# Nanobody substitutions against a dienelactone hydrolase family protein

The target is a dienelactone hydrolase family protein from Micrococcales.

Target sequence: MAILQALVSRLLSEEGVLSVSVTGFCYGGTFSYALALAEPRLASAVPFYGHCTASDEELAALEVAVLAFYGDQDAPLMEQVPRIREATAGKDVELVVYPGAGHAFFNDSNDGTYDEAAATDAWPRALAFLRAHAI

Starting nanobody, numbered sequentially along the chain: QVQLQESGGGLVQPGGSLRLSCAASGSIYRIRVMGWYRQTPGNQRELVATIFSNGNTDYADSLKGRFTISRENAENTVYLQMNSLKPEDTAIYYCKYLIRGSRYEAEHYWGQGTQVTVSS

All structures and outcomes here are computed predictions, with no binding measurements behind them.

## 1. Leu98 to Asp

Changing Leu98 to Asp in the nanobody's CDR3 lowers predicted affinity. Leucine rests against target Lys91, whereas the aspartate variant cannot be placed reliably. A carboxylate might seem to suit lysine, but it removes nonpolar surface and may be repelled by the target's neighboring Asp92. The starting design remains the template, the best sequence so far, on which the next variant is built.

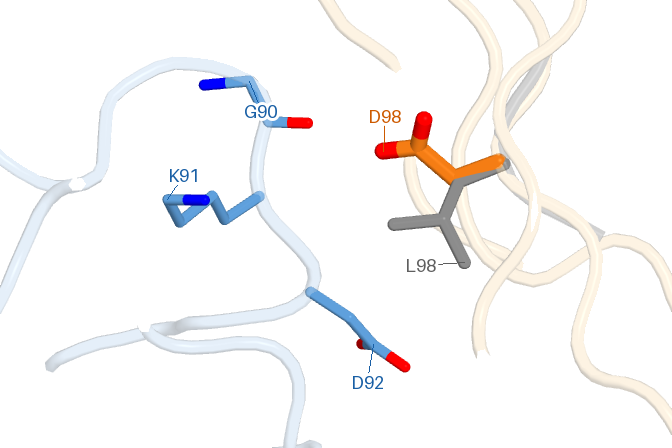
Leu98 to Asp near target Gly90, Lys91 and Asp92, with the variant overlaid on the earlier pose, the old side chain gray, the new one orange and target residues blue. These views use one predicted model apiece and draw its polar contacts as dashes; only those that persist from model to model count as bonds in the text.

## 2. Asn54 to Ser

With Asn54 to Ser in CDR2, predicted affinity is higher. Both side chains hydrogen-bond to Glu94 on a target strand, so the contacts alone do not explain the gain. The shorter serine may make that bond with less crowding. Ser54 joins the template.

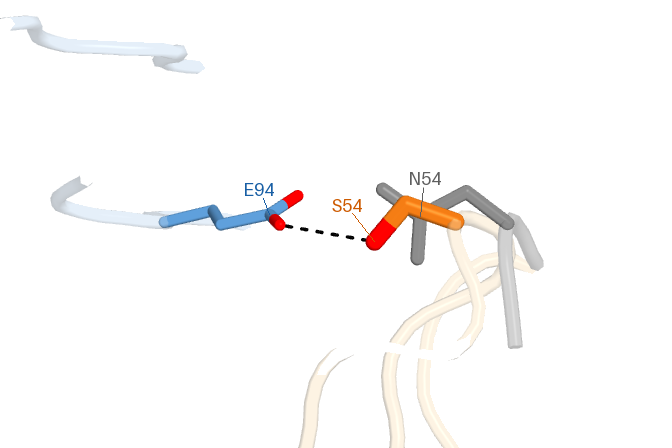
Asn54 to Ser beside target Glu94.

## 3. Arg100 to Ile and Tyr104 to Thr

Arg100 to Ile with Tyr104 to Thr, both in CDR3, gives lower predicted affinity. Arginine forms a salt bridge with target Asp92, hydrogen-bonds to the Glu63 backbone and lies against Ala65; isoleucine only grazes Ile135. Tyrosine contacts target Ser19, Ala43, His133 and Ile135, with backbone hydrogen bonds to the last two, while threonine finds no lasting partner.

Nanobody Arg32 gains contact with target His133, but Leu98 leaves target Lys91, and Ala106 and His108 leave target Glu63. The shorter side chains probably loosen CDR3, though their effects cannot be separated. Neither is kept.

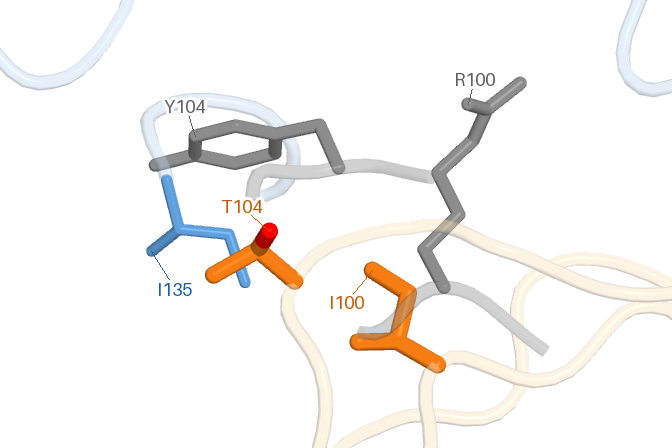
Arg100 to Ile and Tyr104 to Thr near target Ile135, with the old binder overlaid on the new pose.

## 4. Phe52 to Tyr and Ser54 to Asn

Predicted affinity is much lower for the CDR2 pair Phe52 to Tyr and Ser54 to Asn. In the template, phenylalanine covers target Val93 and Glu94, and serine bonds to Glu94. The variant has no dependable binding geometry. Restoring asparagine undoes an earlier gain, and the added ring hydroxyl may crowd the same strand. The template stands.

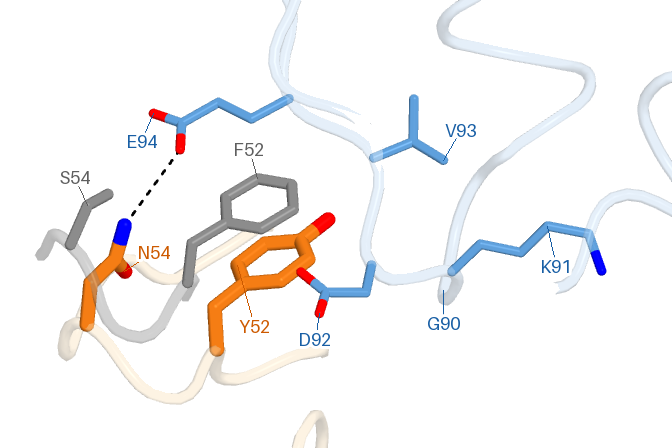
Phe52 to Tyr and Ser54 to Asn along target Gly90 through Glu94.

## 5. Arg100 to Pro

On its own, Arg100 to Pro in CDR3 sharply lowers predicted affinity, and the complex becomes uncertain. Proline has neither the charge to pair with target Asp92 nor the reach and hydrogen-bond donors to engage the Glu63 backbone. Its ring could also distort the loop. Arg100 stays.

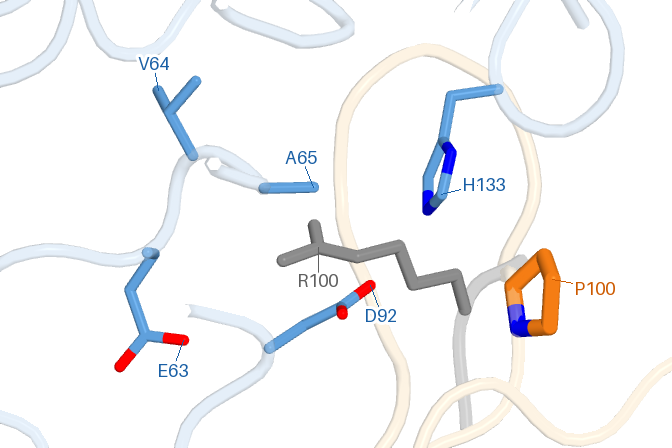
Arg100 to Pro among target Glu63, Val64, Ala65, Asp92 and His133.

## 6. Val33 to Ile and Arg100 to Lys

Combining Val33 to Ile in CDR1 with Arg100 to Lys in CDR3 makes predicted affinity much lower. Both original residues meet target Asp92, and no reliable pose emerges without them. Lysine keeps the charge but lacks the broad guanidinium group that can bond in several directions, while isoleucine adds bulk. Either could be responsible, and both are dropped.

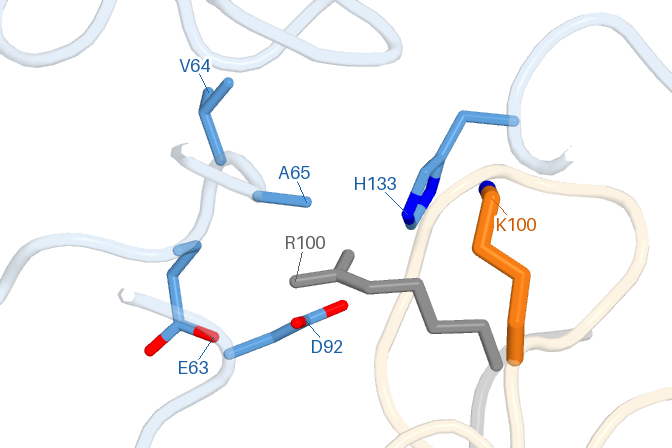
Arg100 to Lys among target Glu63, Val64, Ala65, Asp92 and His133.

## 7. Asp58 to Glu and Ser102 to Pro

Asp58 to Glu in CDR2 and Ser102 to Pro in CDR3 together raise predicted affinity. Aspartate hardly reaches target Arg85, but the longer glutamate lies against it and forms a salt bridge. Position 102 only brushes target Ile135 before and after, and nanobody His108 gains packing with target Glu63. The new charge pair may help, as may a stiffer CDR3, but neither substitution is tested alone. Both enter the template.

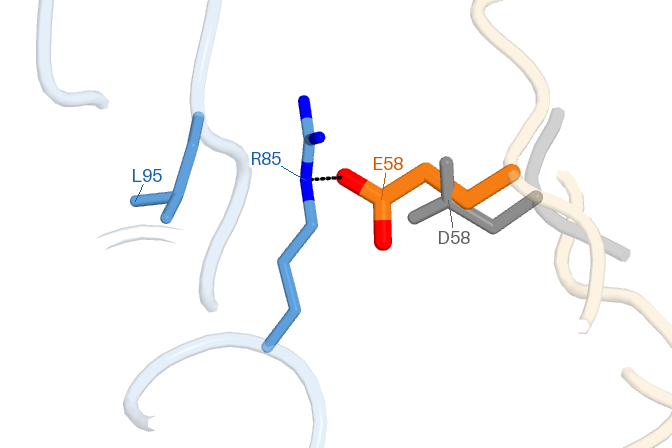
Asp58 to Glu near target Arg85 and Leu95.

## 8. Phe52 to His

Predicted affinity is higher after Phe52 to His in CDR2. Histidine keeps the contact with target Glu94 but gives up Val93, and nanobody Arg100 adds packing against target Asp92. Meanwhile, nanobody Glu58 loses its salt bridge to Arg85, and nanobody Arg30 and Lys96 lose hydrogen bonds to the target backbone at Ala132 and Gly90, respectively.

These contacts do not readily explain a gain, although a smaller, polar ring may suit the acidic Glu94 better. His52 is carried forward.

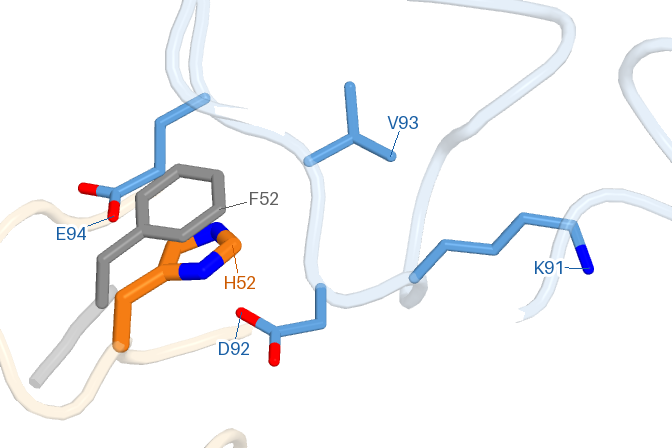
Phe52 to His beside target Lys91, Asp92, Val93 and Glu94.

## 9. Ser54 to Arg and Tyr104 to Asn

The variant with Ser54 to Arg in CDR2 and Tyr104 to Asn in CDR3 has much lower predicted affinity. Despite its charge, arginine does not take over serine's bond to target Glu94 and merely skims Ala128. Asparagine bonds to the target's Ala43 backbone and touches His133 and Ile135, but loses tyrosine's backbone bonds to His133, Ala134 and Ile135.

Nanobody Arg100 and Ala106 also lose packing, and new contacts from CDR1 apparently do not compensate. Either substitution could drive the decline; the template is unchanged.

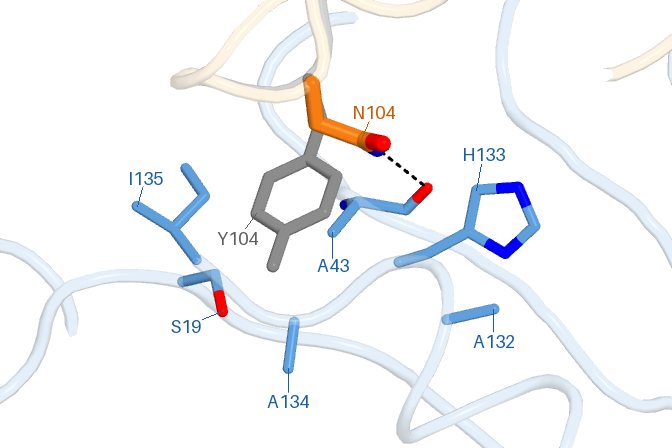
Tyr104 to Asn near target Ser19, Ala43 and Ala132 through Ile135.

## 10. Thr50 to Leu

Thr50 to Leu in CDR2 brings a large drop in predicted affinity. Threonine makes only glancing contact with target Gly90, yet the leucine variant has no trustworthy pose. A larger nonpolar side chain may obstruct this target loop or disturb the nanobody's own surface. Thr50 is retained.

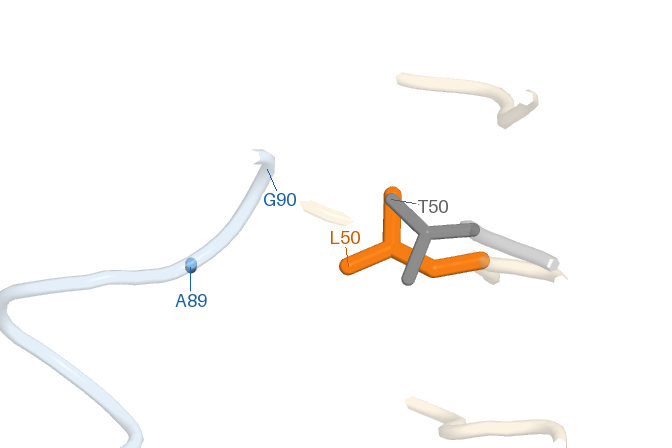
Thr50 to Leu next to target Ala89 and Gly90.

## 11. His52 to Tyr

Substituting His52 to Tyr in CDR2 leaves predicted affinity lower. Tyrosine keeps the contact with target Glu94 and adds both packing and a backbone hydrogen bond at Val93. Nanobody Glu58 regains its salt bridge to target Arg85, and Leu98 settles against target Lys91 and Asp92. These additions leave the decline unexplained, and show that a richer set of contacts need not mean a better prediction. His52 stays.

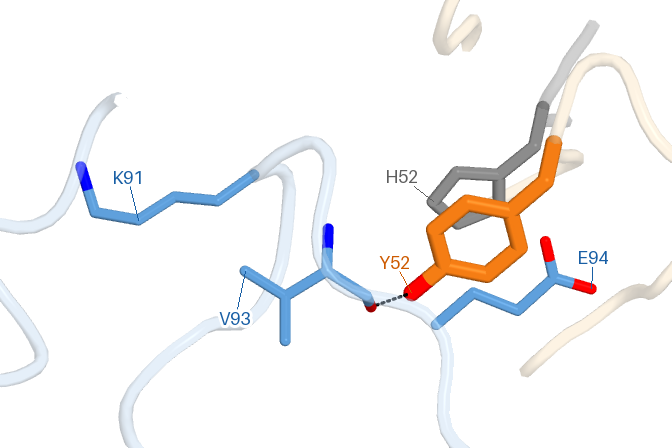
His52 to Tyr beside target Lys91, Val93 and Glu94.

## 12. Arg32 to Leu

Predicted affinity falls steeply with Arg32 to Leu in CDR1. Arginine lies against target Asp92 and forms a salt bridge with it; with leucine, the binding arrangement is unresolved. This suggests that Asp92 needs a positive partner here even with Arg100 present. The substitution is discarded.

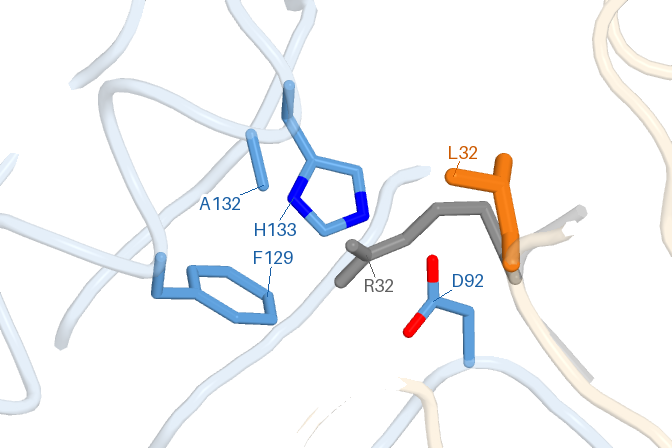
Arg32 to Leu near target Asp92, Phe129, Ala132 and His133.

## 13. Leu98 to Ser and Tyr104 to Thr

Two CDR3 substitutions, Leu98 to Ser and Tyr104 to Thr, yield much lower predicted affinity. Position 98 trades a faint contact with target Asp92 for one with Gly90. Threonine touches only target Ala43, giving up tyrosine's hold on Ser19 and the end of the target chain.

Nanobody Arg100 loses Ala65 and its Asp92 salt bridge, and now joins Arg32 against target His133, while Arg30 bonds to the target's Ala132 backbone. Removing two bulky side chains may let CDR3 shift. Neither substitution is adopted.

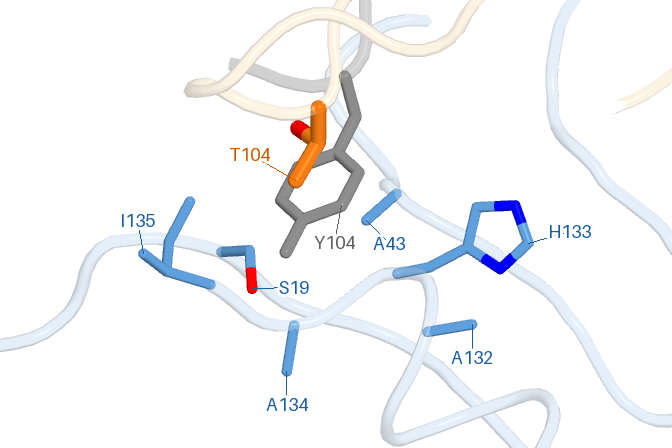
Tyr104 to Thr near target Ser19, Ala43 and Ala132 through Ile135.

## 14. Ser54 to Trp

For Ser54 to Trp in CDR2, predicted affinity is far lower. A compact hydroxyl bonded to target Glu94 gives way to a large indole, and the nanobody can no longer be positioned with confidence. Limited room is a plausible cause, consistent with serine's advantage over asparagine. Ser54 remains.

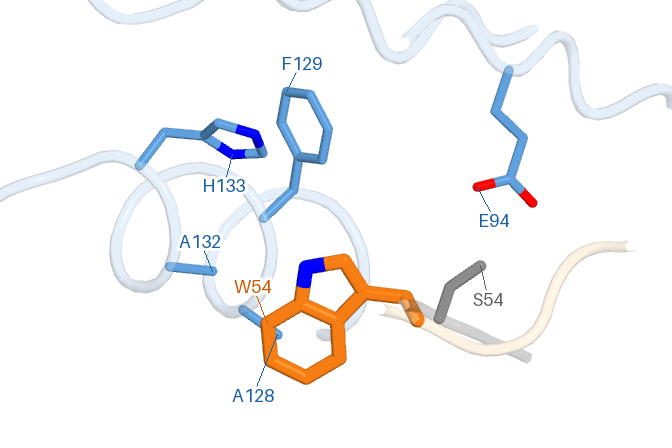
Ser54 to Trp near target Glu94, Ala128, Phe129, Ala132 and His133.

## 15. Val33 to Tyr and Tyr104 to Ser

Pairing Val33 to Tyr in CDR1 with Tyr104 to Ser in CDR3 greatly lowers predicted affinity. No credible pose is found. A ring at 33 may crowd target Asp92, where valine fits, and serine is probably too short to span from target Ser19 and Ala43 to the chain end. Their shares are unknown, and the template holds.

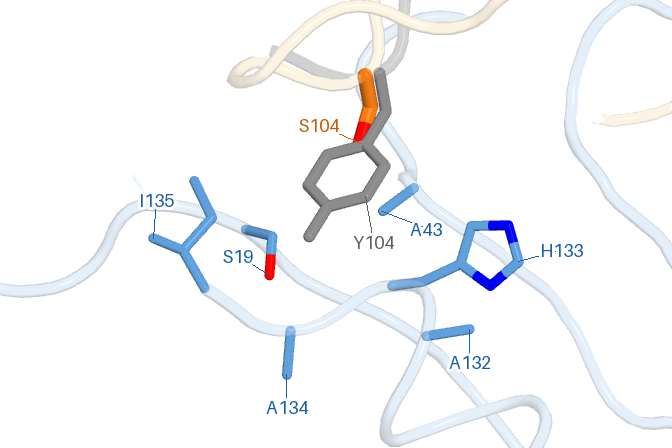
Tyr104 to Ser near target Ser19, Ala43 and Ala132 through Ile135, with the variant overlaid on the earlier pose.

## 16. Glu58 to Leu

Glu58 to Leu in CDR2 results in much lower predicted affinity. Glutamate only skims target Val93 in this template, and leucine only skims Ala89. Nanobody His52 gains a hydrogen bond to target Asp92, but framework Leu47 loses target Ala89, and Arg100 loses packing against Asp92. The Arg85 salt bridge was already absent, so the cause is unclear; a subtle shift in pose or the loss of longer-range attraction may contribute. Glu58 is kept.

## What the predictions favor

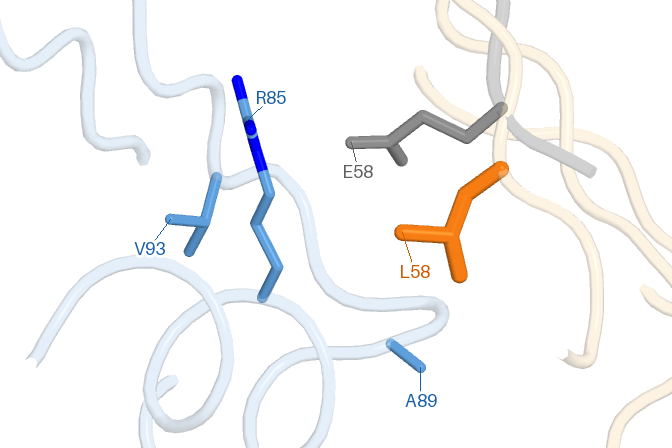
Glu58 to Leu near target Arg85, Ala89 and Val93.

The best design is variant 8, carrying Phe52 to His, Asn54 to Ser, Asp58 to Glu and Ser102 to Pro. Its predicted affinity is much higher than that of the starting nanobody, and its modelled interface is moderately confident.

Final sequence: QVQLQESGGGLVQPGGSLRLSCAASGSIYRIRVMGWYRQTPGNQRELVATIHSSGNTEYADSLKGRFTISRENAENTVYLQMNSLKPEDTAIYYCKYLIRGPRYEAEHYWGQGTQVTVSS

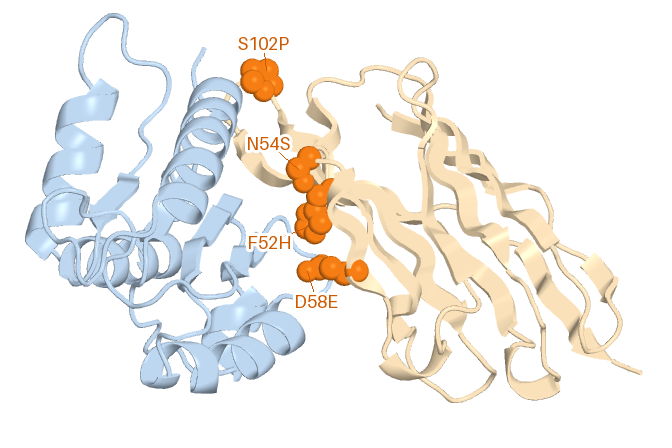
The whole final complex, with the target pale blue, the binder pale orange and the side chains that differ from the start as orange spheres.

The predictions favor arginines at nanobody positions 32 and 100, both paired with target Asp92, with Val33 alongside. Arg100 also reaches target Glu63 and Ala65, while nanobody Ala106 and His108 support the Glu63 contact. Tyr104 supplies a large polar ring that spans target Ser19, Ala43 and the backbone of His133 through Ile135. Every variant replacing it fares worse, though always with a second substitution present.

Against target Glu94, the preference is for compact polar side chains, His52 and Ser54. Framework Leu47 gives target Ala89 a nonpolar partner. Glu58 and Pro102 are favored as a pair, despite little direct contact in the final model.

The predictions argue against removing either arginine, shrinking Tyr104, adding bulk at 50 or 54, or placing tyrosine at 52, aspartate at 98 or leucine at 58.